Client: Which surface of the target does this minibinder cover?

Consultant: A patch of strand, with neighboring helices and loops, on a peptidase M43 pregnancy-associated plasma-A domain-containing protein from Mycosphaerellaceae. The sequence may be just one domain of it.

Client: The target sequence is: MQFHLITLLASLSLAYAELHRCGTADPDDKTRTNLDKAYANYKSGQVTRRDGGIVIDTYVNIVTTQAKSELYTPKQVEDQMNAMNEAYAPMGVSFNTISVNFTINEQWAAAGISSPEELAMKSALHQGSYADLNLYFLSDMPSGLLGFCYFPVADPTGADRINDGCMNLADTLPGGSAENYDMGMTAVHETGHWFGLYHVFQGTRTCSPTSPGDSVSDTPLQRSPTTGCPTQSDTCPEQPGVDSIHNYMDYSYDECVYEFSEGQMERAVAVWEQYRSGE

The 90-residue starting binder is: MEISRIKLKLDDDDDVNVKMEVFIDKDKLTIILTFKDKNGNIYIITITTRRKDGNLIITLSGPLEAISENPSLVQKFKKFAIKFAKELEE

Folding the sequences together gives this model.
């Protein structure tokens, strides 16, 4: 009796391998210092404020196996870019989709973080300058990973320029099969990193009032990512505010995320002006 | 280098004039489709089938508007490119 129950629970655990909302690594100390300084300079008024909106030329790459080459449609790409434009409009950012590329390649479709396949794919498909966004939607990204992206770096190398852009599981496209992550918010989230935003729970190792958090003052301290779609969560209850469970830079389900904070929007613009504009 | 021009009807009964240019070079097929809409706007869709390091790479690219508004045409030439790639393996 108990042996069969243990075997069943173990099998159930393997069948429900945990999804990884975002695989974006924390930036190294140099990158973090540069990103935080760009925001600090903007807040102090040392940087010229932008008068008009920002338009990001965007290249969308759908990369599949042959077996899945019919699963992801131009309509889903259109809906994705509409979701991007809606999410970023409050900060004055829009995305101009220059082209869509549908590529069949068995190895690239399964590219993982920092894999030889990722580099090979991006070497062939990456377009534009460091100011332009390359979005990649892969049909078979491994390990339950939904997406990851790269932060802006100062003085990017040739490799930094090629690797730049956001990787997404193609099933996260609007109407895709990634349950609870099928409204296109993964690409919205990953593009936040492309603009230099951290996770709202990043940097909060303790709920100390001196914790830097995500280096944005209007996102309350949050110790851990949000799972699912709760009505409220407060992982640092002795500090002001509650968790930012509806923020694009949390791990809540797509149906529950719909905002950036004002500080995040200012940071995103400041970082873009410093490290991507004019590139 | 081969250049041809064809006129295609869409499945939704709209006529779309399409110029097709086909290039075949060793193990590479390139199809360039040039569309002209009713307002005179010009759009380009490119379909490439090639071999690199023993791997076949089949790519269809173009403006989102052109791809989204011409799904039957896009599907037709995507299937053709896949068929061409299979015949290269033989």

What kind of evidence is there?

Consultant: Every structure and every effect on binding here is computed, not measured. Each variant is compared with the parent sequence, meaning the best design so far.

Client: What does G62K, in the binder's fifth strand, do?

Consultant: It is predicted to impair binding severely. Glycine has no stable target contact here, and with lysine the complex cannot be modelled reliably. Perhaps the site lacks room for a side chain or needs glycine's backbone flexibility.

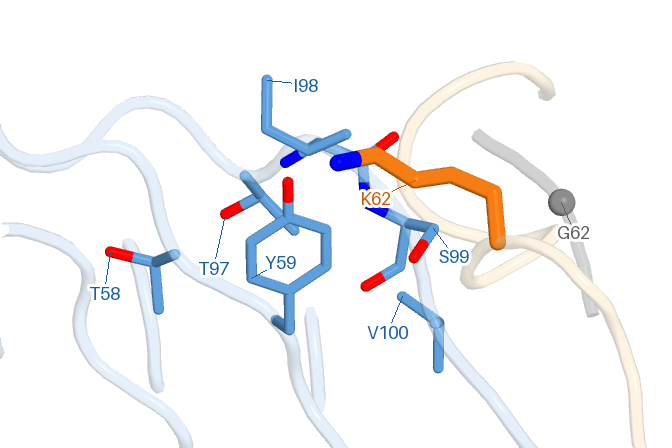
G62K laid onto the earlier pose near target T97 to V100, with the old side chain gray, the new one orange and target residues blue. In every panel, a dashed line is a polar contact in that particular model; the text goes by what most predictions agree on, which may be fewer bonds.

Client: And L60W, in the same strand?

Consultant: This mutation is predicted to impair binding. Leucine grazes target V100, N101 and F102, while tryptophan makes a backbone hydrogen bond with V100. Despite that bond, the bulky ring may fit poorly.

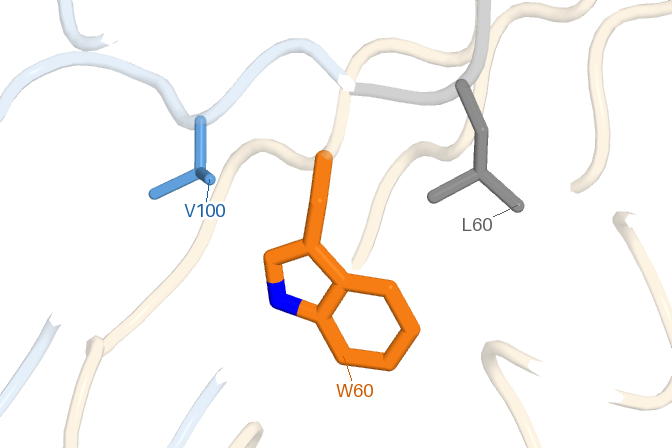
L60W by target V100, with the old binder laid onto the new pose.

Client: How about I58K, also in that strand?

Consultant: Binding is predicted to be greatly impaired. Isoleucine only brushes target F102 and T103, yet lysine leaves no dependable binding pose. Replacing a strand-favoring hydrophobic residue with a charged one may unsettle the binder itself.

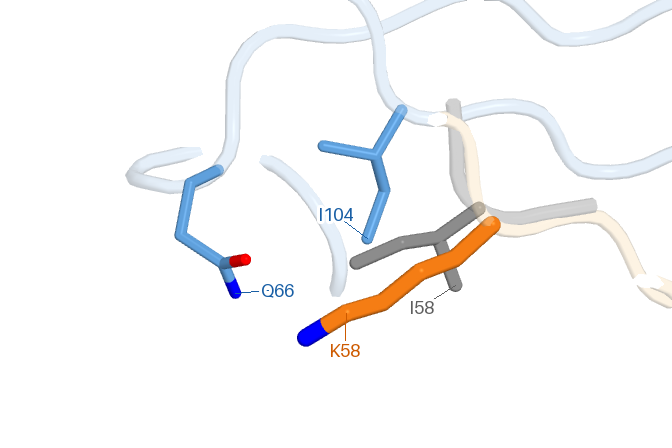
I58K with target Q66 and I104.

Client: What about L64D, in the binder's first helix?

Consultant: It is predicted to impair binding sharply. Leucine rests against target V77, E78 and T97, whereas the aspartate variant has no trustworthy placement. A short acid probably suits this partly hydrophobic patch badly, especially near the negative E78.

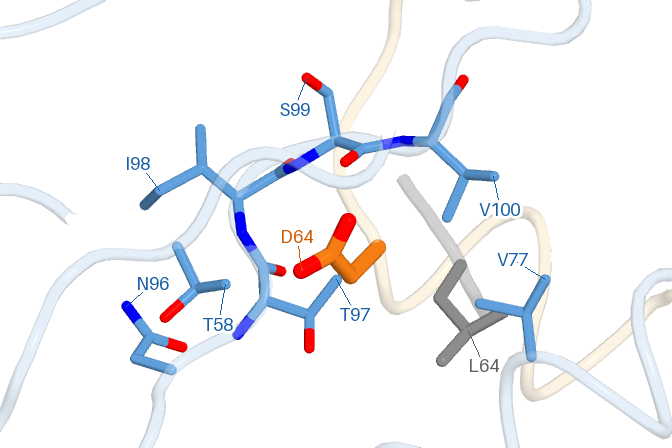
L64D laid onto the earlier pose near target V77, T97 and V100.

Client: And I82V, in the second helix?

Consultant: Predicted binding is essentially unchanged, so the parent sequence keeps isoleucine. It lies against target I104, while the shorter valine only skims I104 and Q66. Close packing here seems dispensable.

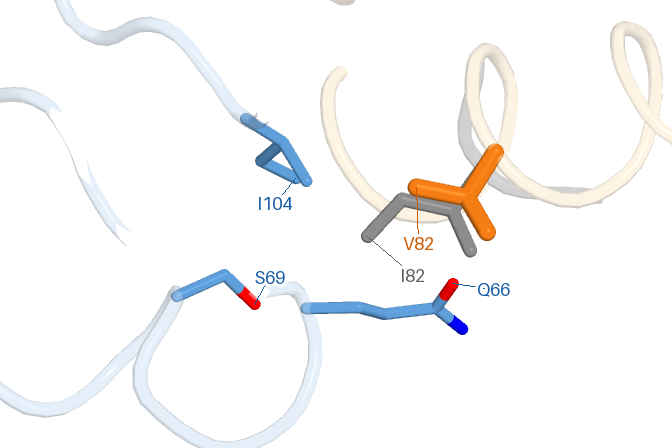
I82V with target Q66, S69 and I104.

Client: What happens with P63F, at the end of the fifth strand?

Consultant: The mutation is predicted to impair binding heavily. Proline has no lasting target contact, but phenylalanine makes the pose uncertain. Proline's rigidity may shape the passage from strand to helix.

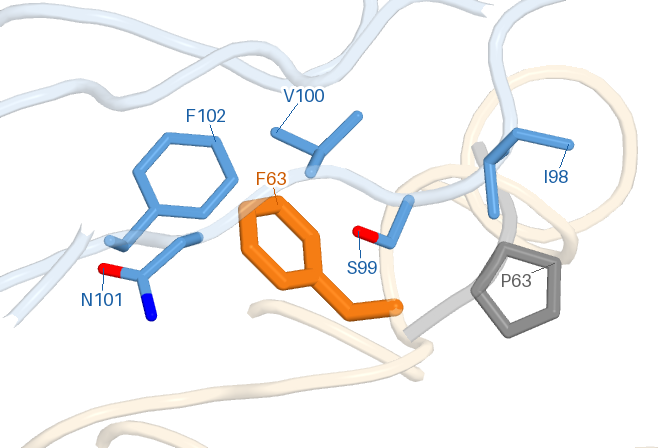
P63F laid onto the earlier pose beside target I98 to F102.

Client: What does L64Y do?

Consultant: It is predicted to improve binding greatly, and this variant becomes the parent sequence. Where leucine meets target V77, E78 and T97, tyrosine lies against T97 and V100 and forms a backbone hydrogen bond with I98. Binder N55 also gains a hydrogen bond to target Q107, and binder P71 and V74 settle against target P74. The broad, uncharged ring probably covers this patch better and helps seat the whole binder.

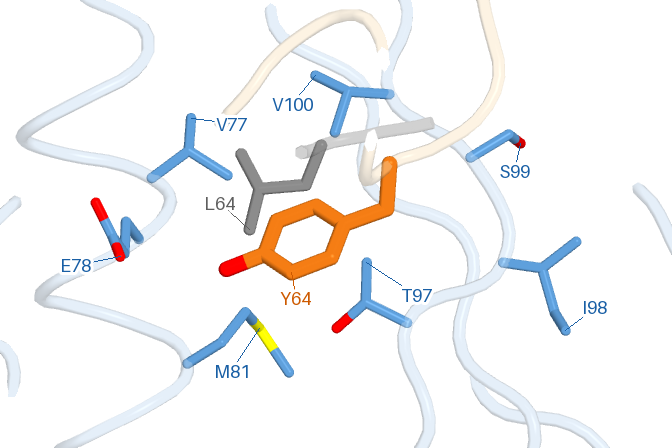
L64Y with target V77, E78, M81 and T97 to V100.

Client: And Q75Y, in the second helix?

Consultant: Here binding is predicted to be strongly impaired. Glutamine lightly touches target E70 and Y72 to P74; tyrosine holds no steady contact. Binder V74 also loses target F102, binder K78 its bond to the target Y72 backbone, and binder I82 target Q66. The ring may displace the helix.

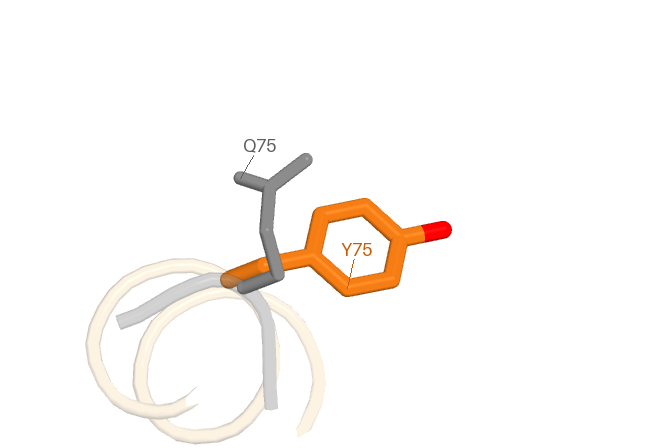
Q75Y, with the old binder laid onto the new pose and no target residue near enough to draw.

Client: How does I57T, in the fifth strand, fare?

Consultant: It is predicted to improve binding, so it joins L64Y in the parent sequence. Threonine keeps isoleucine's contact with target W108 and adds a hydrogen bond to target N105. Binder L60 gains packing with target F102, though binder S61 loses its packing with target N101. A small branched residue with a hydroxyl seems to suit a site that is both aromatic and polar.

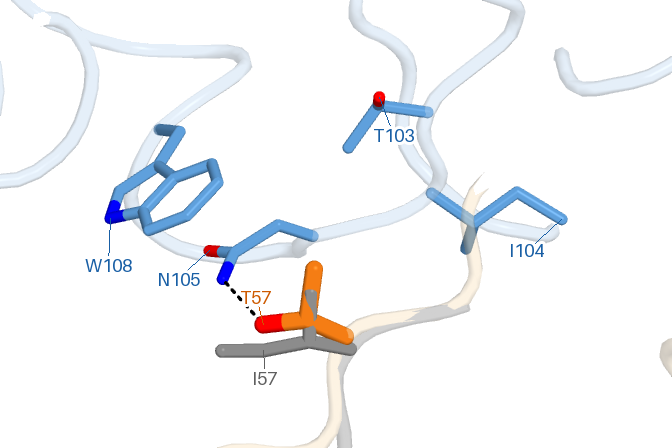
I57T with target T103, I104, N105 and W108.

Client: What about K78A, in the second helix?

Consultant: That is predicted to impair binding drastically. Lysine hydrogen-bonds to the backbone of target S69 and Y72 and lies along F102; alanine reaches none of them. Binder I67 and V74 lose F102 too, and binder Q75 loses its bond to the target E70 backbone. Lysine's long hydrocarbon stem and amino tip probably anchor the helix.

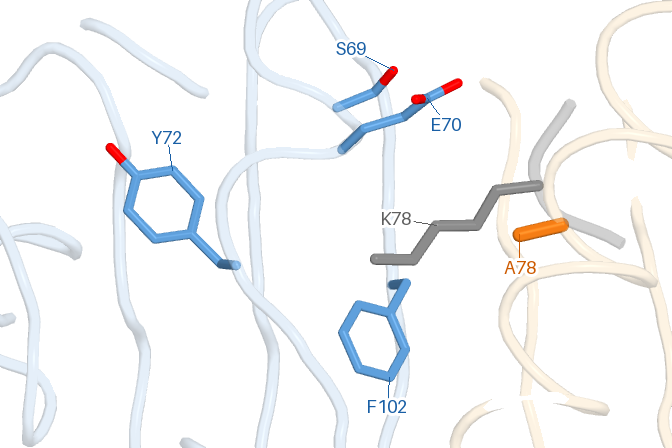
K78A with target S69, E70, Y72 and F102.

Client: And P71L, in the same helix?

Consultant: Binding is predicted to be badly impaired. Proline sits against target P74, and leucine loses that contact. Binder S68 picks up P74, but binder V74 leaves it, binder I67 leaves target V100, and binder Y64 loses its backbone bond with target I98. This suggests a wider shift in seating.

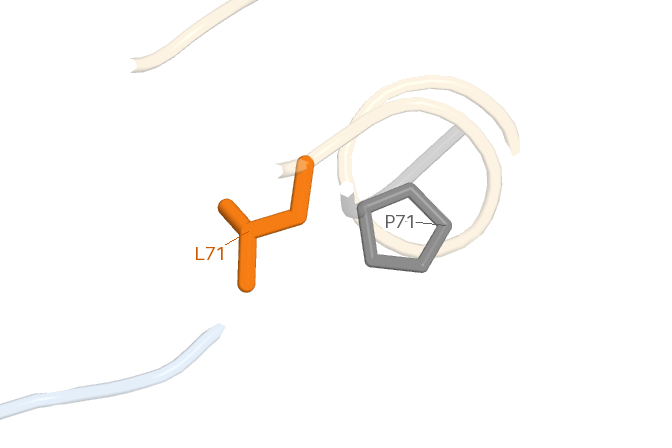
P71L, with the old binder laid onto the new pose and no target residue near enough to draw.

Client: What does L60M do?

Consultant: It is predicted to impair binding. Methionine retains leucine's backbone bond and packing with target F102. However, binder S61 trades its hydrogen bond to target N101 for packing, binder V74 loses F102, and binder Q75 loses its bond to target E70. Leucine's compact shape may support its neighbors better than either methionine or tryptophan.

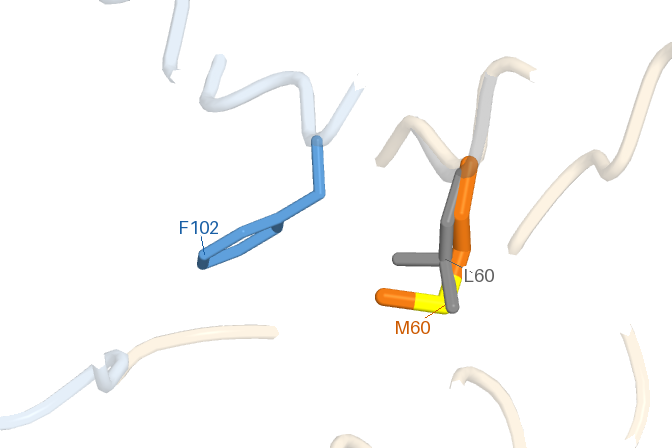
L60M with target F102.

Client: How about E2I, in a loop at the binder's N-terminus?

Consultant: No real change in binding is predicted, and the glutamate stays. Neither residue engages the target, which probably explains the indifference.

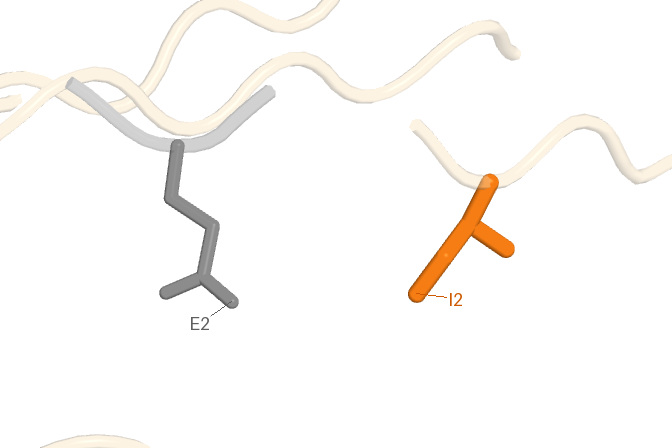
E2I, with the old binder laid onto the new pose and no target residue near enough to draw.

Client: And T57L?

Consultant: Leucine is predicted to impair binding greatly. It contacts target W108 and T103 but cannot make threonine's hydrogen bond to N105. Binder I58 gains packing with target I104, while binder I67 and V74 lose target F102 and binder Q75 loses its bond to target E70. With isoleucine also trailing threonine, the hydroxyl looks valuable.

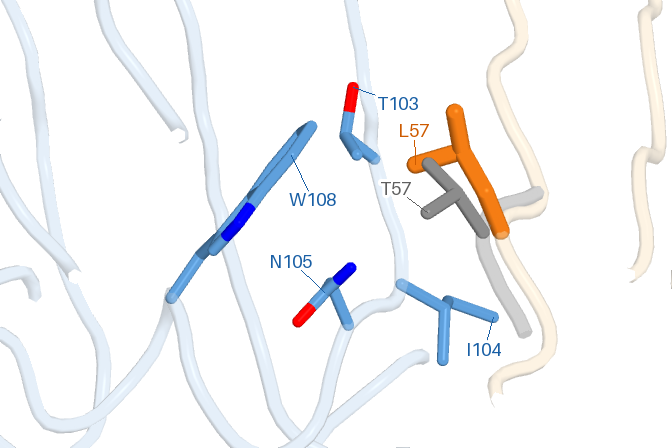
T57L with target T103, I104, N105 and W108.

Client: What about K86Q, late in the second helix?

Consultant: Predicted binding stays about level, so lysine is retained. Both residues merely graze target Q66, and the charge seems to matter little.

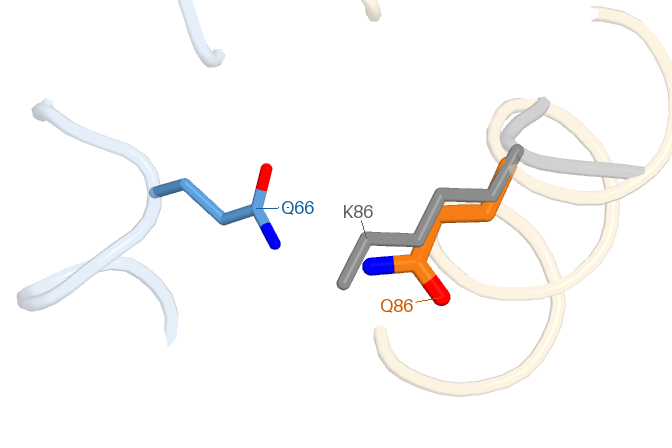
K86Q with target Q66.

Client: What happens with P71V?

Consultant: This variant is predicted to impair binding severely. Valine keeps proline's contact with target P74, and only the packing of binder V74 with target F102 is lost, which hardly explains the drop. Since leucine also fares badly, proline's constraint on the backbone may be what matters.

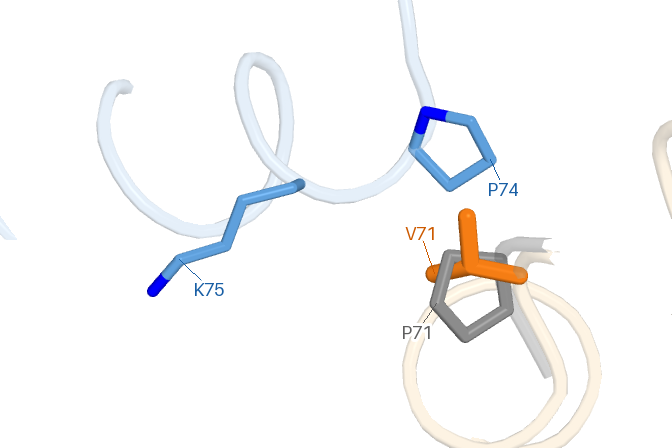
P71V with target P74 and K75.

Client: And L56N, in the fifth strand?

Consultant: The mutation is predicted to impair binding. Both residues only skirt target I104 and N105. Further along, binder T59 loses packing with target N101, binder L60 loses packing with target F102, and binder S61 swaps its N101 hydrogen bond for packing. Asparagine, a poor strand former, may loosen this segment.

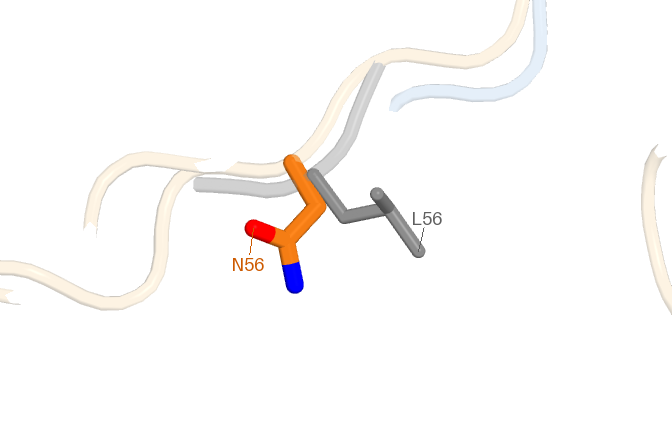
L56N, with no target residue near enough to draw.

Client: Which design comes out best overall?

Consultant: The I57T/L64Y variant, which is predicted to bind far better than the start and has a confidently modelled interface. Its sequence is: MEISRIKLKLDDDDDVNVKMEVFIDKDKLTIILTFKDKNGNIYIITITTRRKDGNLTITLSGPYEAISENPSLVQKFKKFAIKFAKELEE

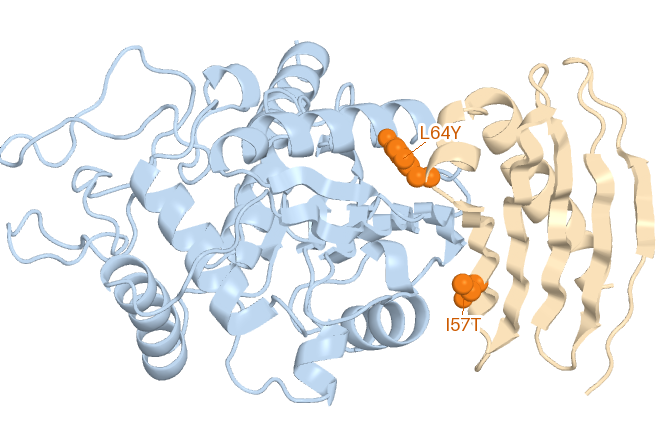
The final complex, with the target pale blue, the binder pale orange and the side chains of I57T/L64Y as orange spheres.

Client: So what does this target want from a binder?

Consultant: The predictions favor a strand that pairs with the target's own, with binder I58, L60 and G62 making backbone bonds to target I104, F102 and V100. Binder T59 and S61 add hydrogen bonds to target T103 and N101. At one end, position 57 prefers a small hydroxyl-bearing residue for target N105 and W108. At the other, position 64 prefers tyrosine against target T97 and V100.

On the helical side, they favor hydrophobic binder I67 and V74 against target P74 and F102, and proline at 71. Binder Q75 and K78 supply long polar side chains that reach the backbone of the target's S69 to Y72 loop, while binder K79 forms an untested salt bridge with target E70.

They disfavor lysine at binder positions 58 and 62, aspartate at 64, aromatic rings at 60, 63 and 75, and trimming K78. Replacing L56, T57, L60 or P71 also costs predicted binding in every case tried, whereas positions 2, 82 and 86 tolerate the mutations tested.